Client: The target is a Transcription regulator AsnC/Lrp ligand binding domain-containing protein, from Thermofilaceae.

Target sequence: MSEKITVYILVNTQVGKEDEVLKAIRSMEFVEEAYVVYGEFDIIAKLKLPALELLEQAVSNIRKMGGVTKTSTLITSSR

Starting antibody Fv, chains H: and L:, each numbered straight along its own sequence: VH: EVQLVQSGAEVKKPGSSVKVSCKASGYTLLSPRFHWVRQAPGQGLEWIGYIDPKVGEPKYAQKFQGRVTLTSDKSTSTAYMELSSLRSEDTAVYYCARRRKDEAFLAVWGQGTTVTVSS VL: DIQMTQSPSSLSASVGDRVTITCRASEHISIVVSWYQQKPGKVPKLLIYNADYLEEGVPSRFSGSGSGTDFTLTISSLQPEDVATYYCQHYLNTPLTFGQGTRLEIK

Modelled complex:
Amino acid sequence: MSEKITVYILVNTQVGKEDEVLKAIRSMEFVEEAYVVYGEFDIIAKLKLPALELLEQAVSNIRKMGGVTKTSTLITSSR
Amino acid sequence: EVQLVQSGAEVKKPGSSVKVSCKASGYTLLSPRFHWVRQAPGQGLEWIGYIDPKVGEPKYAQKFQGRVTLTSDKSTSTAYMELSSLRSEDTAVYYCARRRKDEAFLAVWGQGTTVTVSS
Amino acid sequence: DIQMTQSPSSLSASVGDRVTITCRASEHISIVVSWYQQKPGKVPKLLIYNADYLEEGVPSRFSGSGSGTDFTLTISSLQPEDVATYYCQHYLNTPLTFGQGTRLEIK
């Protein structure tokens, strides 16, 4: 089995764009799950990437979505 | 064991529509998306699109946009592909296929449905 | 859209030969390539995923390599049952396009 890299991306959106952005994120090829959340960020997305180089492309694709204002990336530790 | 069981062969006239079903059965750790791929006689594999029953909005390859409609019935674990305005070039075997959970490649394939478009 | 170009389009080889099939992506796709085997009259079967990972149950004579744009499927010692058409596919984004296929025959 190939070992995948687990990443969480936290996303803020313009008011009222949460559902549109969530739908777009859920359509991305390496997104395992995503939810609208309460708190400092509006959306959390969990990604399983076959290679770390795909992370920058995934973040860029999310930042290009209409209504996205901020992203923050958390790469999981092996601990 | 996971199986994808597709509906039977269809013979259609040009200009009509066809609707192919794909039913998932058995226990599995598969992604919810149902992908559709076709193969004309003697030709290669061509990706059509997918439907995600949990999300509901399908994705289509540009070539099929406007002629194909992908739907699903979550209660029966069944996906459907409808292709309209059929032409002879649409004669092909139509497959459904699914990814394993957390992967993007197509691992499990249905048996295929032969659609023949002729006068 | 990303095009996947396979070569050769067909080849004949003898039992025991090392066989190499290539697939080139029109843009960089990292390692997100799978290879499928389709025997005559059968449905496609997954052989290799993520460029070089062997699917469970697939004979070890099959291997994959590559990253970026250039990918290779290798059969180290061709067997009679390997007569098939082989396809690569990328899955970086939609559409999930396939290569045109490589038809492999025994001399």

Structures and effects alike are computed, not measured: each effect comes from comparing how a structure prediction model rates the interfaces. First variant: H:R33T in CDR-H1 with H:Y50F in CDR-H2. What happens?

Consultant: Computed binding goes down sharply, and the parent, meaning the best design so far, stays as it is. In the parent, H:R33 hydrogen-bonds to the backbone of target S27 and forms a salt bridge with target E29, while H:Y50 only grazes those two residues. The variant never settles into a reliable pose, so its new contacts can't be read. Threonine is short and uncharged, so it probably can't replace arginine's salt bridge, but the paired swaps leave the blame unassigned.

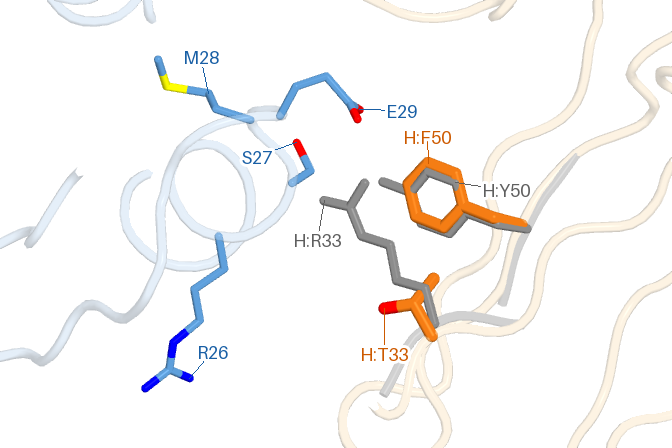
H:R33T and H:Y50F laid onto the earlier pose, near target R26, S27, M28 and E29; old side chains gray, new ones orange, target residues blue. These views use one predicted model apiece and draw its polar contacts as dashes; the text follows the consensus of the predictions, so the two can differ.

Client: Next, H:R99V in CDR-H3 and L:V32I in CDR-L1?

Consultant: The modelled interaction gets much weaker, so neither swap is kept. H:R99 pairs its positive charge with target E29, and L:V32 rests against target F30. Valine has no charge to offer E29, which may be part of the cost. Isoleucine is still greasy, only larger. Again the model gives no dependable pose, and the two effects can't be separated.

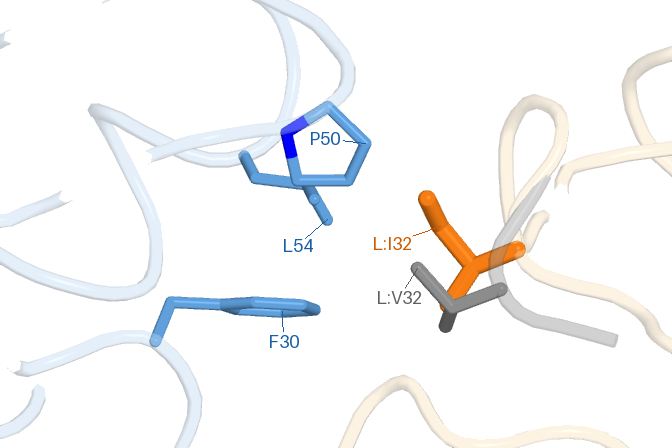
L:V32I beside target F30, P50 and L54.

Client: Now H:D102K in CDR-H3, plus L:Y49F in the light-chain framework?

Consultant: Down again, and by a lot; the parent holds. H:D102 has a mixed position: it forms a salt bridge with target K48 but sits close to target E32, which carries the same charge. Lysine reverses both relationships, so it would probably repel K48. L:Y49 lies against target S2, and phenylalanine removes only its hydroxyl. With no trustworthy pose, the predictions don't say which swap hurts more.

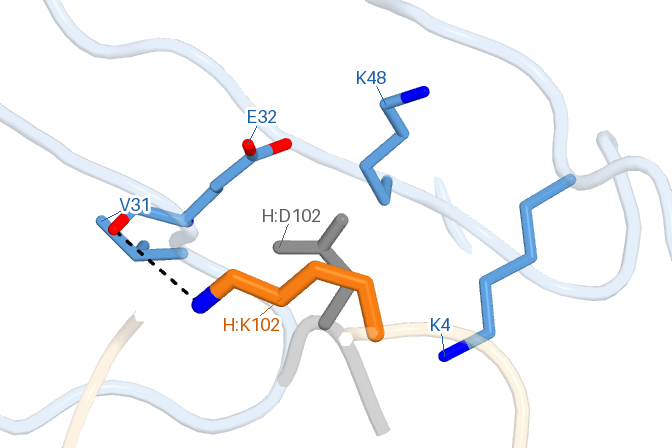
H:D102K near target K4, V31, E32 and K48.

Client: What about a milder change at H:33, H:R33Q, together with L:S30T in CDR-L1?

Consultant: Computed binding falls steeply here too. Glutamine can still hydrogen-bond, but it lacks the charge that H:R33 presents to target E29, a likely handicap. L:S30 hydrogen-bonds to target E53 and also touches target L54; threonine keeps the hydroxyl and adds bulk. The variant's pose is unreliable, so the shares remain unknown.

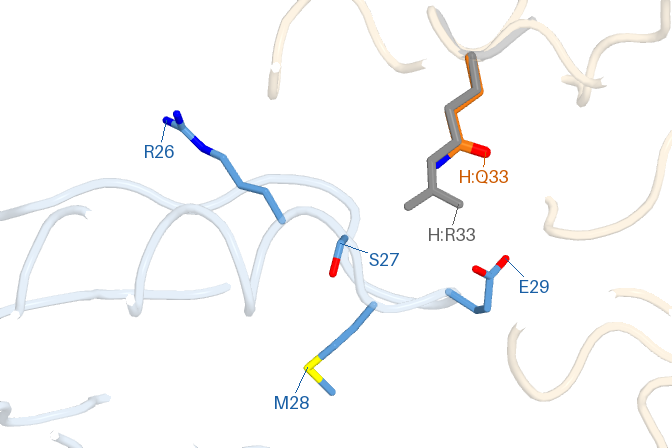
H:R33Q laid onto the earlier pose, near target R26, S27, M28 and E29.

Client: And L:T94Q in CDR-L3, on its own?

Consultant: The modelled interaction gets stronger, and Q94 joins the parent. L:T94 hardly reaches target E29. Glutamine hydrogen-bonds both to E29 and to the backbone of target S27, probably because its longer polar side chain can span the gap. H:D102 loses its packing against target E32 along the way, without cancelling the gain.

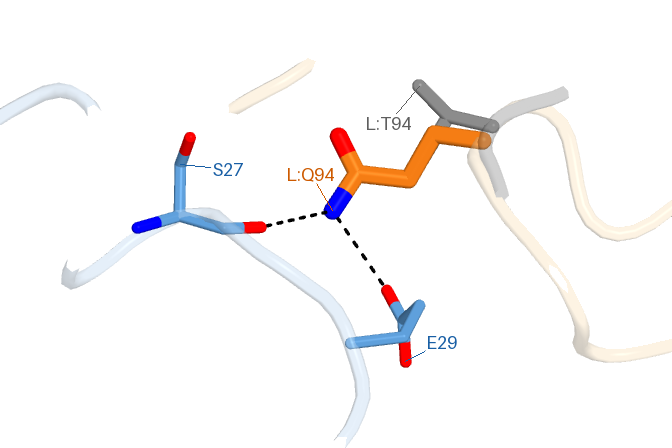
L:T94Q near target S27 and E29.

Client: With Q94 in place, how does H:Y50F do alongside L:L96R, in CDR-L3?

Consultant: Up once more, and both swaps enter the parent. L:L96 is a greasy residue that barely meets target E29; arginine forms a salt bridge with it, a natural match of opposite charges. H:F50 now packs on target S27, where tyrosine made only slight contact. H:R33 and H:K59 also pack on S27, and H:V55 on target R26, though H:E57 gives up its packing on target K23. The gain belongs to the pair, since neither swap is tested alone.

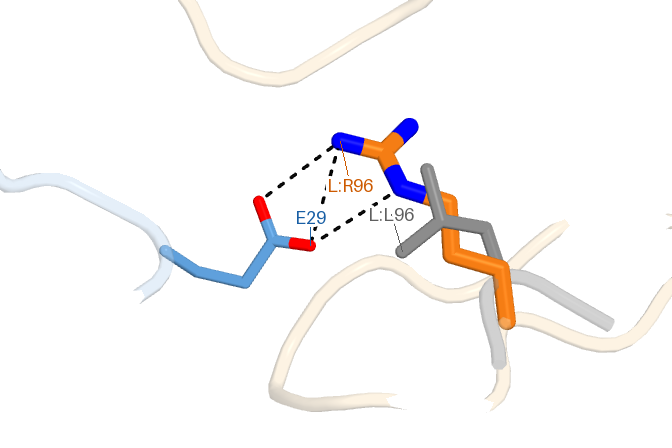
L:L96R beside target E29.

Client: Back to H:102: H:D102Y, with L:Y91G in CDR-L3?

Consultant: That variant loses a great deal of computed binding, and the parent is unchanged. H:Y102 packs on target E32 but gives up the salt bridge with target K48. L:Y91 packs on target F30, whereas glycine, having no side chain, can only brush it. The packing of H:F50 and H:K59 on target S27, and of H:V55 on target R26, disappears as well. Losing an aromatic at L:91 plausibly contributes, but nothing isolates it.

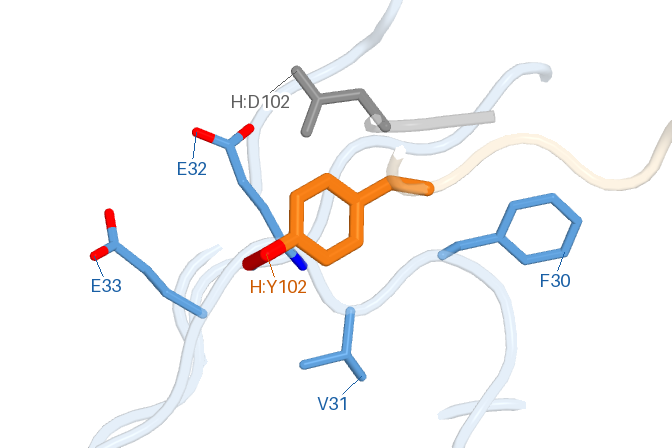
H:D102Y, with the old binder laid onto the new pose, near target F30, V31, E32 and E33.

Client: Then H:D102G by itself?

Consultant: Computed binding holds steady, so the parent keeps D102 for now. Glycine abandons the salt bridge with target K48 and makes only faint contact with K48, E32 and K4. One reading is that losing the attraction to K48 is offset by removing a negative charge from beside E32. L:Y49 also drops its contact with target S2, at no visible cost.

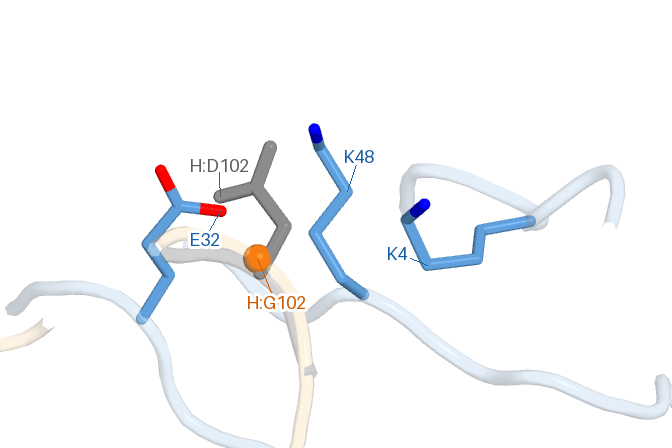
H:D102G near target K4, E32 and K48.

Client: How about L:H28K in CDR-L1, facing the acidic E53?

Consultant: It makes essentially no difference, and the swap isn't adopted. L:H28 only skims target E53, and lysine, despite its opposite charge, finds no lasting partner there. Perhaps the charge simply isn't held close enough to matter. H:R33's hydrogen bond to the S27 backbone and L:Y49's packing on target S2 both go missing, yet the prediction stays level.

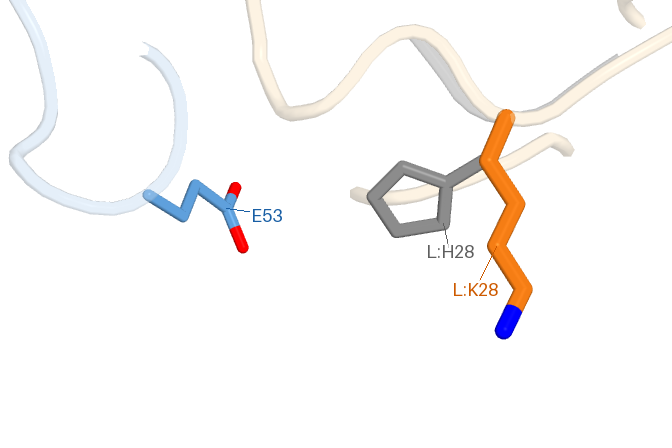
L:H28K near target E53.

Client: L:N93S, in CDR-L3?

Consultant: Level again; the parent stays. Asparagine and serine are both small and polar, and each makes only marginal contact with target E29, so a flat result is unsurprising. L:Y49 loses its touch on target S2 here too.

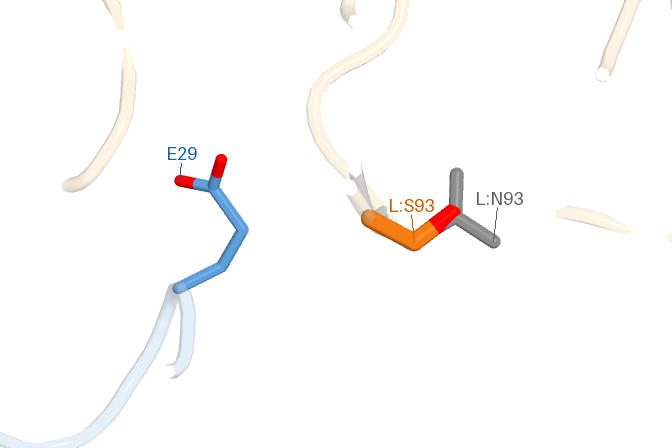
L:N93S beside target E29.

Client: Could an aromatic serve at H:33? Take H:R33Y with L:R96I.

Consultant: The modelled interaction becomes far weaker, so both arginines remain. In this parent, H:R33 hydrogen-bonds to the backbone of target R26, S27 and M28 and packs on S27. L:R96 holds its salt bridge with target E29, which uncharged isoleucine cannot form. Tyrosine may not reproduce arginine's several hydrogen bonds, but the pose is too uncertain to check, and the swaps come as a pair.

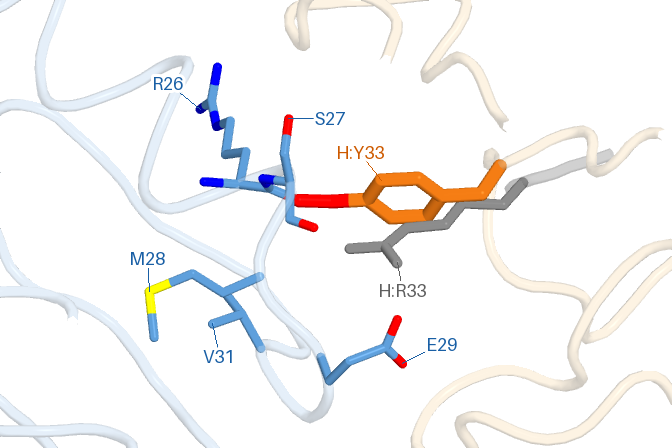
H:R33Y near target R26, S27, M28, E29 and V31.

Client: L:Y49V alone?

Consultant: Computed binding plunges, and Y49 stays. Valine makes no steady contact with the target, so the packing on S2 is gone, although L:Y53 gains a hydrogen bond to the backbone of target M1. The contacts don't explain the size of the drop: the same S2 packing vanishes in H:D102G, L:H28K and L:N93S without penalty.

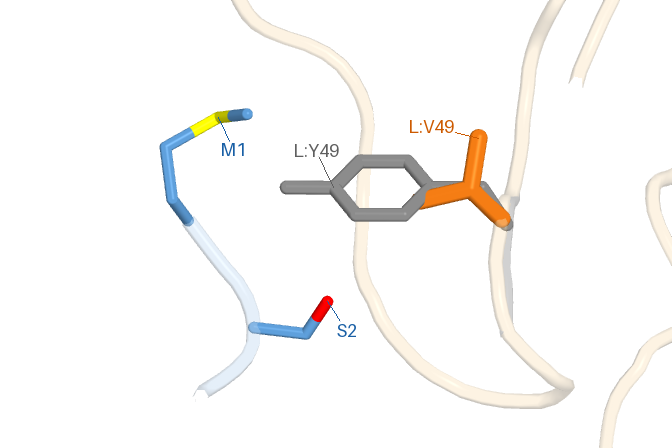
L:Y49V near target M1 and S2.

Client: And L:V32L, also alone?

Consultant: Another large fall, so V32 remains. Locally it looks harmless: leucine still packs on target F30 and adds target L54. Elsewhere, H:K59 leaves target S27, L:Y49 leaves S2 and L:Y91 leaves F30. The bigger side chain may be disturbing the surrounding fit, though that is only an inference.

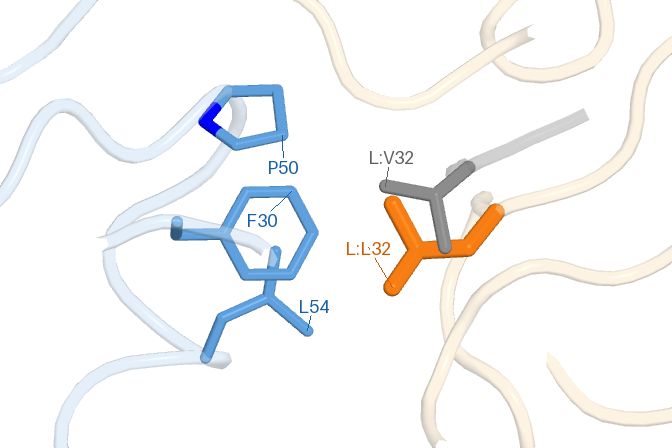
L:V32L near target F30, P50 and L54.

Client: If charge is what H:33 needs, does H:R33K work, paired with L:Y49S?

Consultant: No, the prediction drops sharply. Lysine keeps the positive charge but retains only the hydrogen bond to the backbone of target R26, losing those to S27 and M28 and the packing on S27. L:S49 has no steady target contact, and L:N50 loses its hydrogen bond to target S2. New contacts to target E32, a salt bridge from H:R99 and a hydrogen bond from the backbone of H:D102, don't rescue it. Charge alone seems insufficient at H:33, but L:Y49S clouds the verdict.

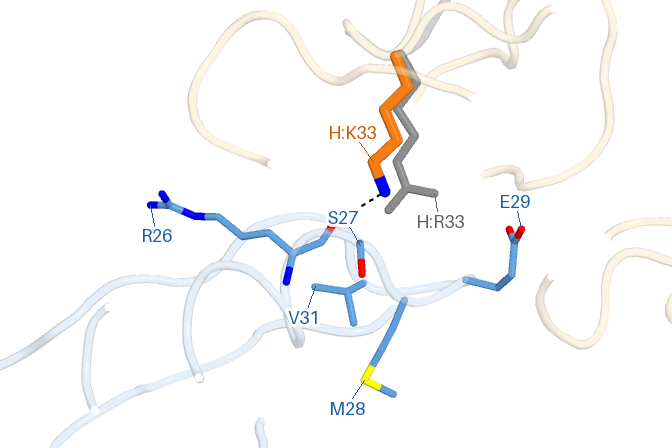
H:R33K near target R26, S27, M28, E29 and V31.

Client: One more residue at H:102, then: H:D102T?

Consultant: Computed binding goes down, clearly though less drastically, and D102 stays. Threonine loses the salt bridge with target K48 and only lightly touches K48, E32 and K4. Glycine does the same at no cost, so these contacts don't explain why threonine fares worse.

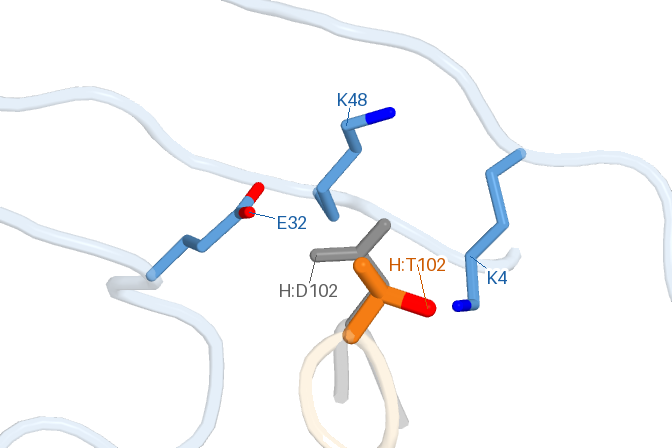
H:D102T near target K4, E32 and K48.

Client: What if H:D102G returns together with H:V55Y, in CDR-H2?

Consultant: The modelled interaction gets stronger, and both swaps join the parent. H:Y55 still packs on target R26 and adds a hydrogen bond to the backbone of target A34, something valine's side chain cannot do. H:K54 gains a salt bridge with target E33, and H:E57 packs on K23 again. L:Y49 and L:Y91 lose their packing on S2 and F30. Since H:D102G is neutral alone against the same parent, V55Y is the likelier source of the gain, unless the two depend on each other.

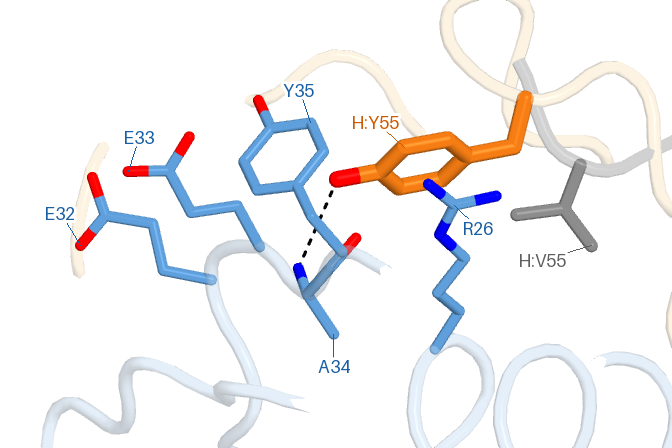
H:V55Y near target R26, E32, E33, A34 and Y35.

Client: From that parent, H:Y55N with H:A104F in CDR-H3?

Consultant: Computed binding drops heavily, and neither is kept. Asparagine merely grazes target R26 and loses the hydrogen bond to A34's backbone; the salt bridge between H:K54 and target E33 goes too. H:A104 packs on target F30, and phenylalanine spreads further, onto K4, K48 and P50. More contact doesn't bring a better prediction here, and the pair can't be untangled.

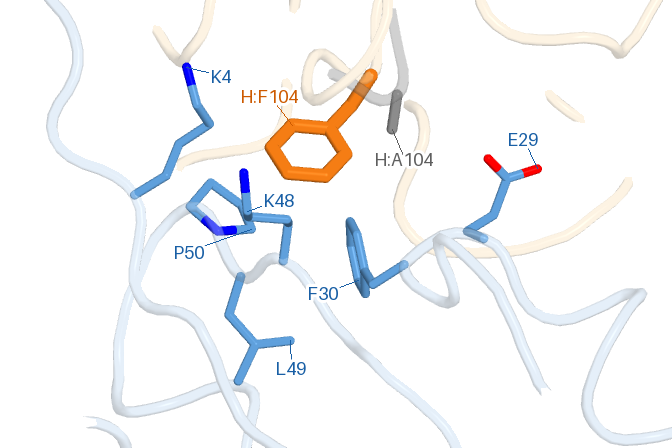
H:A104F near target K4, E29, F30, K48, L49 and P50.

Client: And H:F50L with L:S30G?

Consultant: Much weaker in the model, so the parent stands. Leucine loses the aromatic ring's packing on target S27 and finds no steady contact. Glycine removes the L:S30 side chain, and with it the hydrogen bond to target E53 and the packing on E53 and L54. H:R99 regains a salt bridge with target E29 and L:Y91 packs on F30, but that isn't enough. Both losses are plausible causes; neither is isolated.

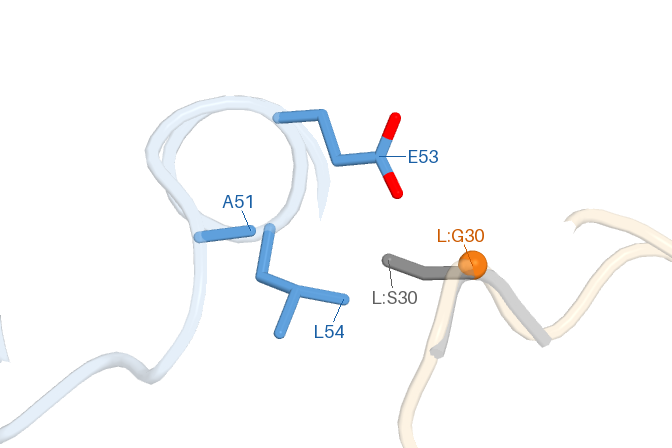
L:S30G near target A51, E53 and L54.

Client: Which design comes out on top?

Consultant: The parent carrying H:Y50F, H:V55Y, H:D102G, L:T94Q and L:L96R, with computed binding far above the start. Whether it really binds is unknown.

Final design: VH: EVQLVQSGAEVKKPGSSVKVSCKASGYTLLSPRFHWVRQAPGQGLEWIGFIDPKYGEPKYAQKFQGRVTLTSDKSTSTAYMELSSLRSEDTAVYYCARRRKGEAFLAVWGQGTTVTVSS VL: DIQMTQSPSSLSASVGDRVTITCRASEHISIVVSWYQQKPGKVPKLLIYNADYLEEGVPSRFSGSGSGTDFTLTISSLQPEDVATYYCQHYLNQPRTFGQGTRLEIK

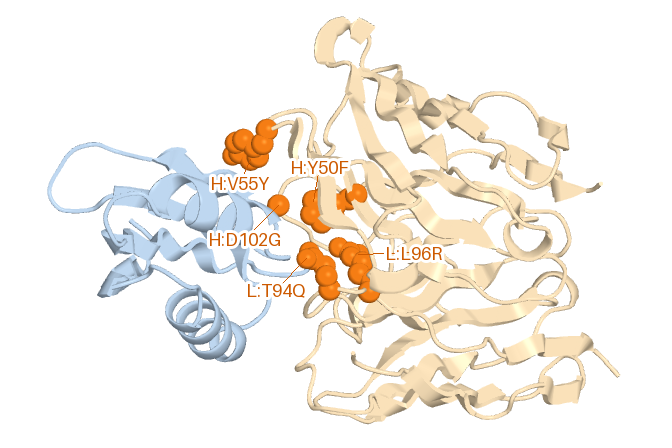
The whole final complex, target pale blue and binder pale orange, with the side chains that differ from the start as orange spheres.

Client: So what does this target want from a binder?

Consultant: The predictions favor polar and charged side chains around target R26 to E29. Arginine at H:33 serves the backbone there, and threonine, glutamine, tyrosine and lysine all fare far worse, though always alongside a second swap. Glutamine at L:94 is the clearest single gain. Arginine at L:96 suits acidic E29, and an aromatic at H:50 suits S27, both with the doubt that paired swaps leave.

At H:55, a tyrosine that packs on R26 and reaches A34's backbone is favored, with H:K54 and H:E57 matching the charges of target E33 and K23. Around target F30, compact greasy residues look best: keep valine at L:32, and be wary of enlarging H:A104. Keep serine at L:30, facing E53, and tyrosine at L:49, even though its contacts don't explain why.

An acid at H:102 isn't essential: glycine is tolerated, threonine less so, and lysine or tyrosine appear only in variants that fall sharply. L:28 and L:93 offer little leverage in the swaps tried. Above all, avoid giving up a matched charge or hydrogen bond near E29 just to gain surface contact.